Biochemist: The target is a CheY chemotaxis protein, or CheY-like receiver domain, from Rhodobacterales.

Target sequence: MNAHVPTPTAQNVLNIILIEDDDGDAKAVLRALSQSRIANPVHRMRDGIEALAFLRGEGATRPPEHYVVLLDINMPRMNGHEFMAELRNDPRLNRAVVFMLSTSRDETDIARAYDKNVAGYVLKGNAGMDFLRLINGVEHFWRIVVLPDMTQPGQPRGG

Starting minibinder: SKEEVKEILSGAKEYLERNRNSGMSKREVYEVMRPAIHMARSMGAAEEILDRLLDKVIATYESGKLSIDRAIELIDEALEEISQ

The two are predicted to dock like this:
Amino acid sequence: MNAHVPTPTAQNVLNIILIEDDDGDAKAVLRALSQSRIANPVHRMRDGIEALAFLRGEGATRPPEHYVVLLDINMPRMNGHEFMAELRNDPRLNRAVVFMLSTSRDETDIARAYDKNVAGYVLKGNAGMDFLRLINGVEHFWRIVVLPDMTQPGQPRGG
Amino acid sequence: SKEEVKEILSGAKEYLERNRNSGMSKREVYEVMRPAIHMARSMGAAEEILDRLLDKVIATYESGKLSIDRAIELIDEALEEISQ
């Protein structure tokens, strides 16, 4: 069966960079991740400008070594196309894995116009299950922290 | 490294094999393949092979032909190229 239990250290833990300007949508994504008991660190950025500054190390906090980006396609100052172009043209960031956030499957079809630069699509209201489904084939490379379904002291009950 | 790339692609193949009789839709197969290819590419090796694999996966999906078996064939082709 499973021979290894991942350590809960930060060394291989996957960080989630959430780029979402709408507080309601950001809360919905965070709630959906929590409902799936995903405890990986989430770094919320309000737009692409803030996210690029963070990932480039221009902020107060060092960017994580291992991360994926959850990107809302509709952002006020730097839209998703502009963010993707900046990301892919930066030699330090051009390999970053990006999933698009959408409100419906119809938006996912439209977001397909971002093309092959996007690893997949995540519904905001189902983000935990969508994320787990999308990383199933690679879970042994990136450490996903999923809390037990049982009650634990100091932890919210998910379901 | 090429070894990490091969391991990621092999993992996606194994997942598809375990699900061969599950009734996976073409969209579900696509949603296994794209993240796996992007994650493999993030390892910094075999980029040209992975870019061609992604192009093939996209084209195959858009034509309505991305079955589990076809996806496994595409992975195997890429693995063979990486090993040469």

Structural biologist: All the structures and binding effects discussed here come from prediction rather than measurement.

Biochemist: What does E31V do to the starting binder?

Structural biologist: Predicted affinity is much lower. E31, on the binder's second helix, forms a salt bridge with the target's R133 and rests against its L134. Valine keeps the L134 contact but has no charge to offer the arginine, which probably explains the cost. The starting design remains the reference, the best so far.

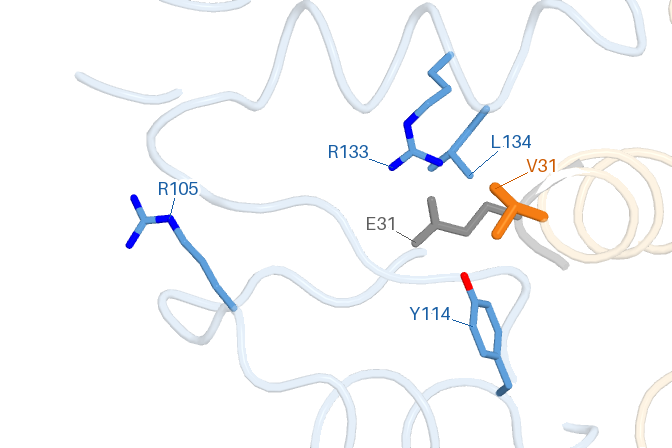
E31V near target R133 and L134, with the old side chain in gray, the new one in orange and target residues in blue. Each close-up shows one of several predicted models, with close polar atoms joined by dashes; some don't hold up in repeat predictions, and the text doesn't count them.

Biochemist: What about M39Q together with S42K, on the same helix?

Structural biologist: The modelled interface deteriorates sharply. In the reference, M39 lies against the target's hydrophobic V97, F99, V138 and W142, while S42 touches its R95. The variant cannot be placed reliably, so its contacts are unknown. A polar amide in a greasy patch and a lysine beside an arginine are both plausible liabilities, but neither is tested alone.

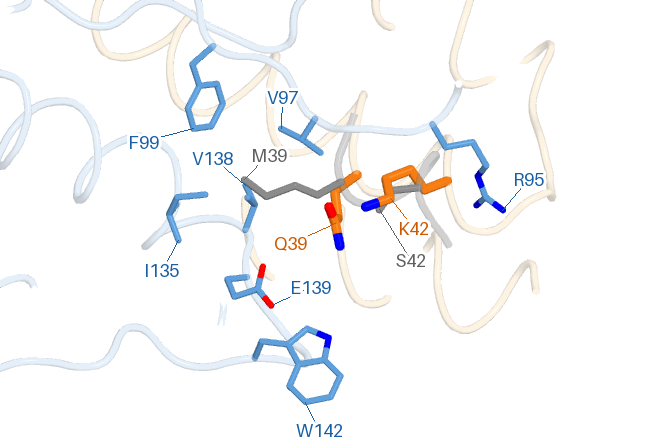
M39Q and S42K with target R95, V97, F99, V138 and W142.

Biochemist: How does E31S compare with the reference?

Structural biologist: It is a predicted loss. Serine gives up the salt bridge to target R133 and only grazes L134. Both replacements remove that charge pair, suggesting that it matters, though the contacts don't explain why serine costs less than valine.

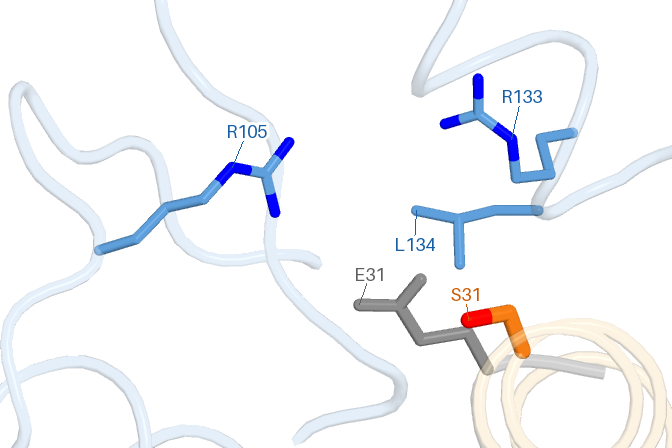
E31S beside target R133 and L134.

Biochemist: And G11R, on the binder's first helix?

Structural biologist: Predicted affinity is essentially unchanged. The glycine hardly reaches the target's G137, whereas arginine extends to lie against its H140. There seems to be room for a long side chain but little reward for one, so G11 stays.

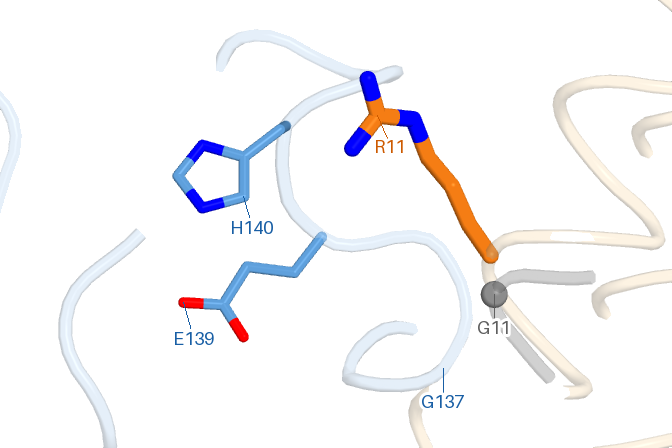
G11R near target G137 and H140.

Biochemist: What happens with E7Q and E47D combined?

Structural biologist: The calculation favors the pair. On the first helix, E7 leans on the target's F141, and Q7 makes only a glancing contact there. On the third helix, D47 keeps the salt bridge that E47 made with target R95, and the binder's R41 gains a backbone hydrogen bond with that same arginine. The shorter acid may hold R95 in a better position, although this variant cannot separate the mutations. Both enter the new reference.

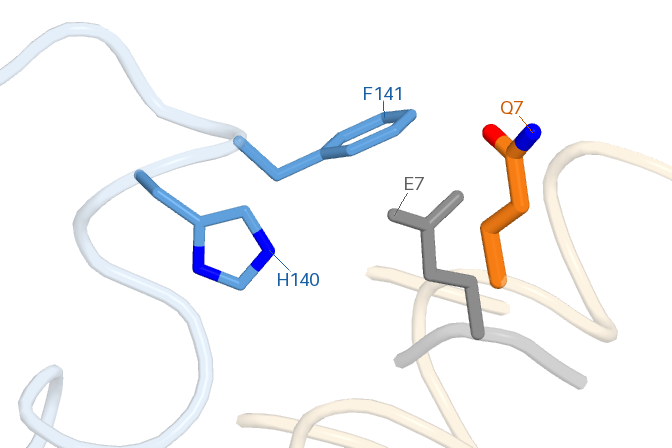
E7Q with target H140 and F141.

Biochemist: What does A36L do in the second helix?

Structural biologist: The modelled interface deteriorates. Alanine only brushes the target's V138. Leucine makes fuller contact, but the binder shifts: its E4 and I8 leave target F141, and its Y15 loses a hydrogen bond to target N136. I infer that the added bulk acts as a wedge, displacing the first helix.

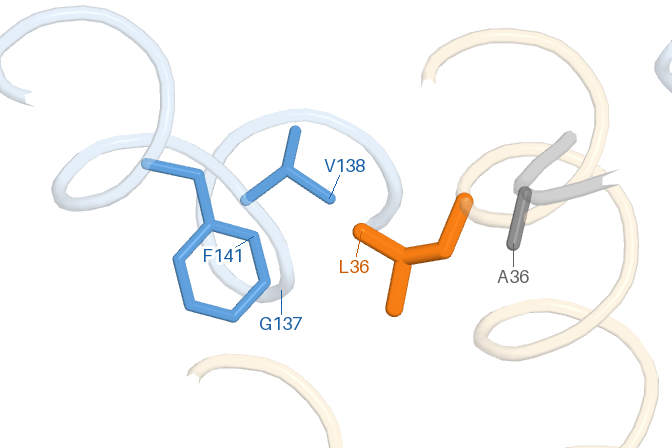
A36L near target G137, V138 and F141.

Biochemist: How does E4M fare, near the start of the first helix?

Structural biologist: The calculation sees no real difference. E4 sits against the target's F141, while methionine scarcely touches it, even though its chemistry could suit an aromatic ring. Elsewhere, binder M39 picks up target I135. With no net benefit, the reference keeps E4.

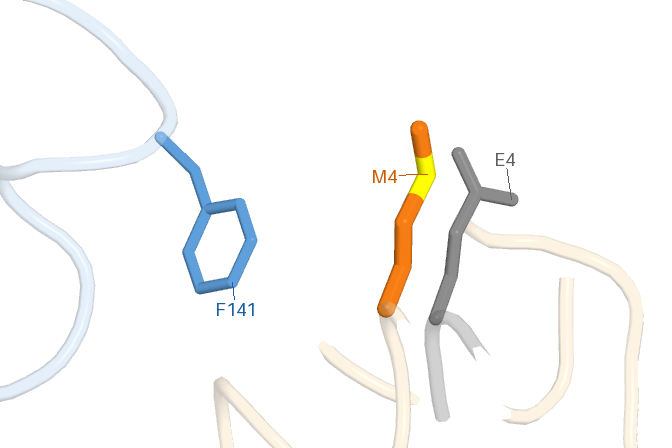
E4M beside target F141.

Biochemist: And M39F?

Structural biologist: Predicted affinity is higher. In the current reference, M39 contacts the target's V138 and W142. Phenylalanine keeps those and also reaches L14, V68, V97 and I135. Its broad, rigid ring appears to fill this hydrophobic pocket more completely than a slender methionine does. F39 joins Q7 and D47 in the reference.

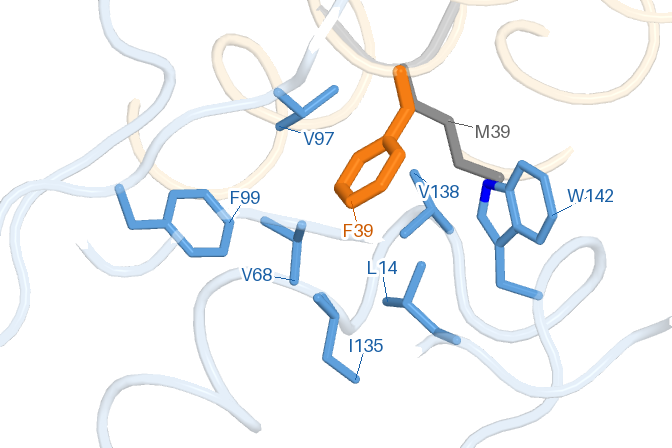
M39F among target L14, V68, V97, I135, V138 and W142.

Biochemist: What comes of R34F with D47E?

Structural biologist: This variant is disfavored by the calculation. R34, on the second helix, donates hydrogen bonds to the backbone of target D115 and V118, forms a salt bridge with D115 and touches A119. Phenylalanine lies against D115 and A119 but can make none of those polar interactions. E47 still pairs with target R95, yet the backbone hydrogen bond from binder R41 disappears. Either mutation could contribute.

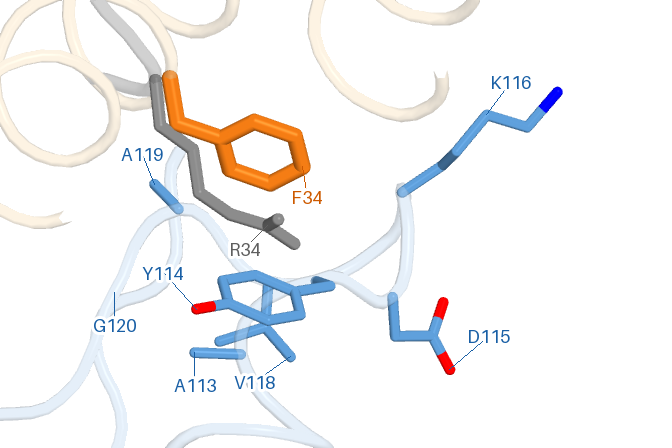
R34F near target D115, V118 and A119.

Biochemist: What is the effect of P35L?

Structural biologist: A large predicted loss. The binder's P35 nestles against target F99 and L134. Leucine keeps F99 but trades L134 for G137, V138 and F141, and the binder changes position. Its A12 now meets F141, while its Q7, which rests on that ring in the current reference, comes away. Its Y15 also loses both the hydrogen bond and the packing with target N136. As at position 36, leucine seems too bulky to preserve the fit.

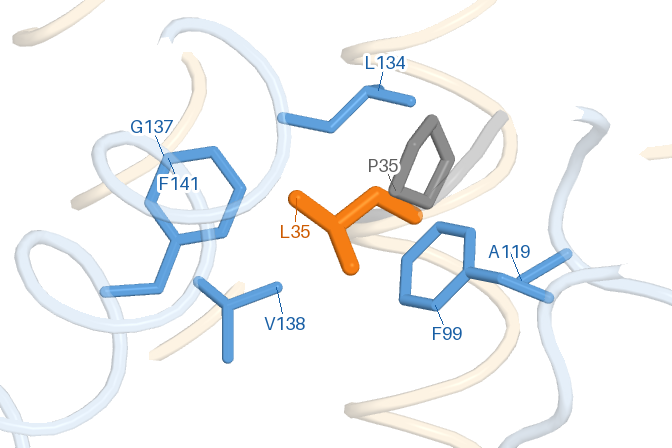
P35L with target F99, L134, G137, V138 and F141.

Biochemist: How about R34Y with D47N?

Structural biologist: Predicted affinity falls a long way. Tyrosine hydrogen-bonds to the backbone of target D115, K116 and V118 and still touches A119, but the salt bridge to D115 is gone. Neutral N47 is barely in contact with target R95, so that charge pair goes too. Binder F39 gains target F99, but binder Y15 leaves G137, E31 leaves L134, and H38 loses its hydrogen bond to the K116 backbone. Removing the charges is a plausible cause, though I cannot divide the cost between the mutations.

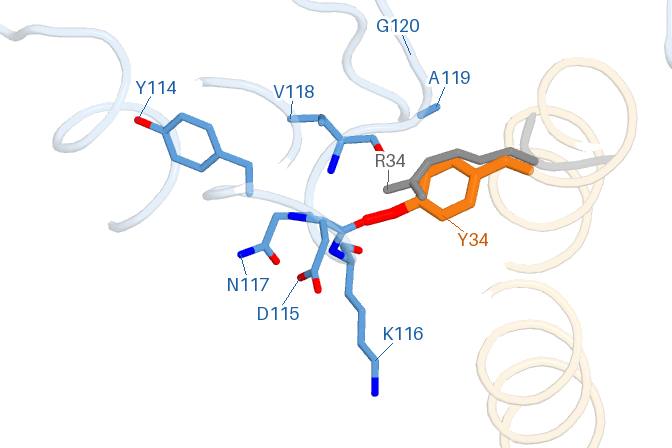
R34Y beside target D115, K116, V118 and A119.

Biochemist: What if Q7E restores the original glutamate?

Structural biologist: The modelled interface is about as good as before. Either side chain lies against the target's F141, so charge seems unimportant here. That hints that E47D drove the earlier paired gain, although the reference has since acquired F39. Q7 stays.

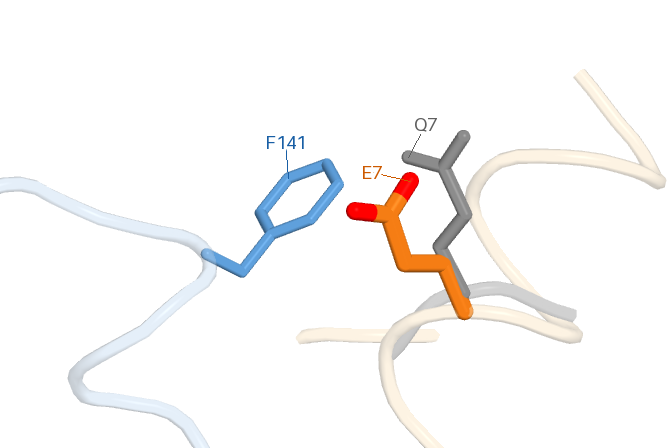
Q7E next to target F141.

Biochemist: And R27A together with F39M?

Structural biologist: The calculation disfavors them. Neither arginine nor alanine at position 27, on the second helix, has a lasting contact with the target. M39 touches target V97, F99, I135, V138 and W142 but misses L14 and V68, which phenylalanine reaches. This agrees with the predicted gain from M39F alone, though an indirect effect of R27A remains possible.

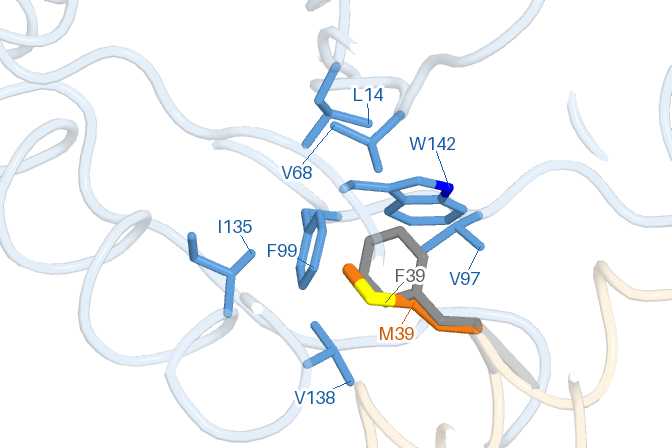
F39M among target L14, V68, V97, F99, I135, V138 and W142.

Biochemist: What does Y30L change?

Structural biologist: Predicted affinity hardly moves. Y30, also on the second helix, only skims the target's D115, and leucine makes no persistent contact. The tyrosine apparently contributes little to the interface, and the reference is unchanged.

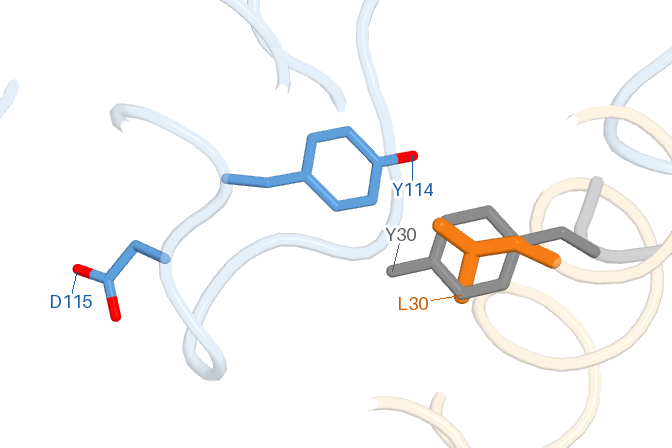
Y30L near target Y114 and D115.

Biochemist: How do R27E and P35T do together?

Structural biologist: They bring a predicted loss. E27 comes just within reach of the target's R105, where R27 had no stable partner, and T35 touches target F99 and L134 just as proline does. The contacts don't explain this result. Threonine's hydroxyl may suit that nonpolar surface poorly, or the charge reversal may matter.

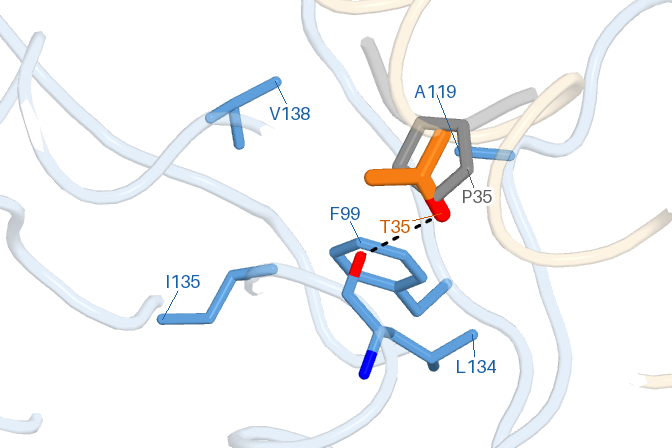
P35T with target F99 and L134.

Biochemist: What about H38E, on the second helix?

Structural biologist: Predicted affinity is lower. H38 fits against target V97, N117, V118 and A119 and hydrogen-bonds to the backbone of K116 and V118. Glutamate keeps only the V97 and A119 contacts. A carboxylate cannot donate hydrogen bonds to backbone carbonyls, which probably makes it a poor match for this stretch. Binder R34 picks up a bond to the K116 backbone, apparently without making up the difference.

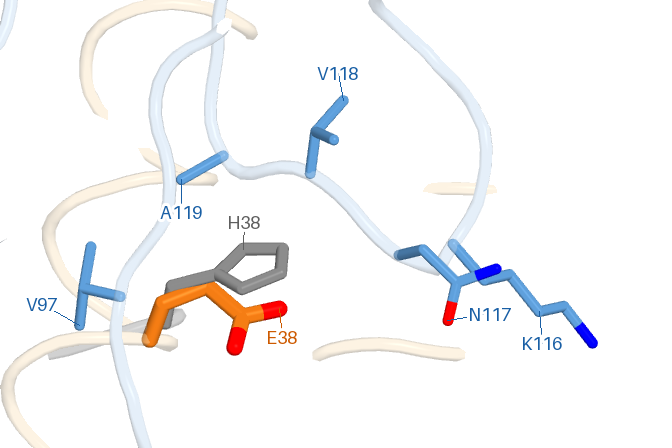
H38E near target V97, K116, N117, V118 and A119.

Biochemist: And F39I combined with R41Q?

Structural biologist: The modelled interface deteriorates. Isoleucine holds on to target V97, V138 and W142 but loses L14, V68 and I135, and binder M43 comes off W142. Q41 keeps the backbone hydrogen bond to target R95 while removing a positive charge close to it, and binder D51 gains a salt bridge with target K116. Those electrostatic changes look helpful, so I suspect the underfilled pocket, although neither mutation is isolated.

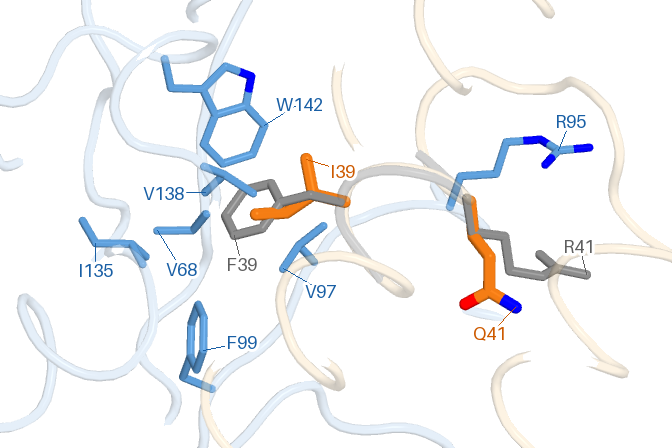
F39I and R41Q with target V68, R95, V97, I135, V138 and W142.

Biochemist: Which design is best overall?

Structural biologist: The reference carrying E7Q, M39F and E47D. Its predicted affinity is much higher than that of the starting design, and its interface is modelled with confidence.

Final sequence: SKEEVKQILSGAKEYLERNRNSGMSKREVYEVMRPAIHFARSMGAADEILDRLLDKVIATYESGKLSIDRAIELIDEALEEISQ

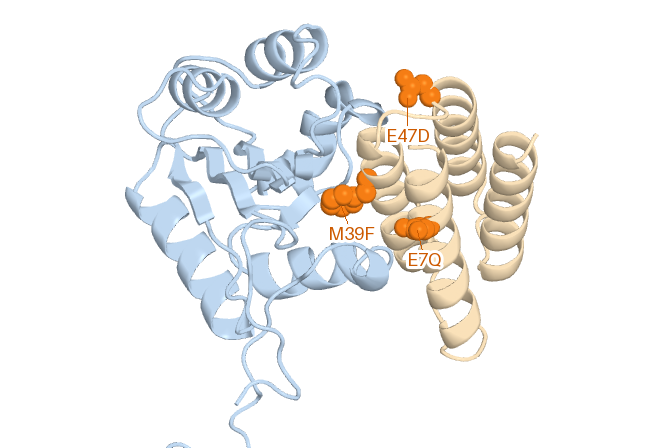
The final complex, with the target in pale blue, the binder in pale orange and the side chains changed by E7Q, M39F and E47D as orange spheres.

Biochemist: So what does this target want from a binder?

Structural biologist: The predictions favor an interface centered on the binder's second helix. At position 39, they prefer phenylalanine to methionine, and probably to isoleucine, for the pocket formed by target L14, V68, V97, I135, V138 and W142. Nearby, they favor compact residues, P35 against target F99 and L134, and A36 beside V138.

Around that core, they favor complementary charges and hydrogen bond donors: binder E31 for target R133, H38 for the backbone of K116 and V118, and R34 for D115 and the neighboring backbone. An acid at position 47, probably best as aspartate, suits target R95. The support for R34 and D47 comes from paired mutations, so it is less direct. Binder Y15 against target N136, I8 against F141, and L54 and D55 against K116 also take part, but no variant tests them.

Binder positions 4, 7, 11 and 30 tolerate the replacements tried without a predicted gain. The calculations argue against removing the acid at 31, putting one at 38, or crowding 35 or 36 with leucine. More tentatively, they warn against a polar residue at 39 or a lysine at 42, next to the target's R95.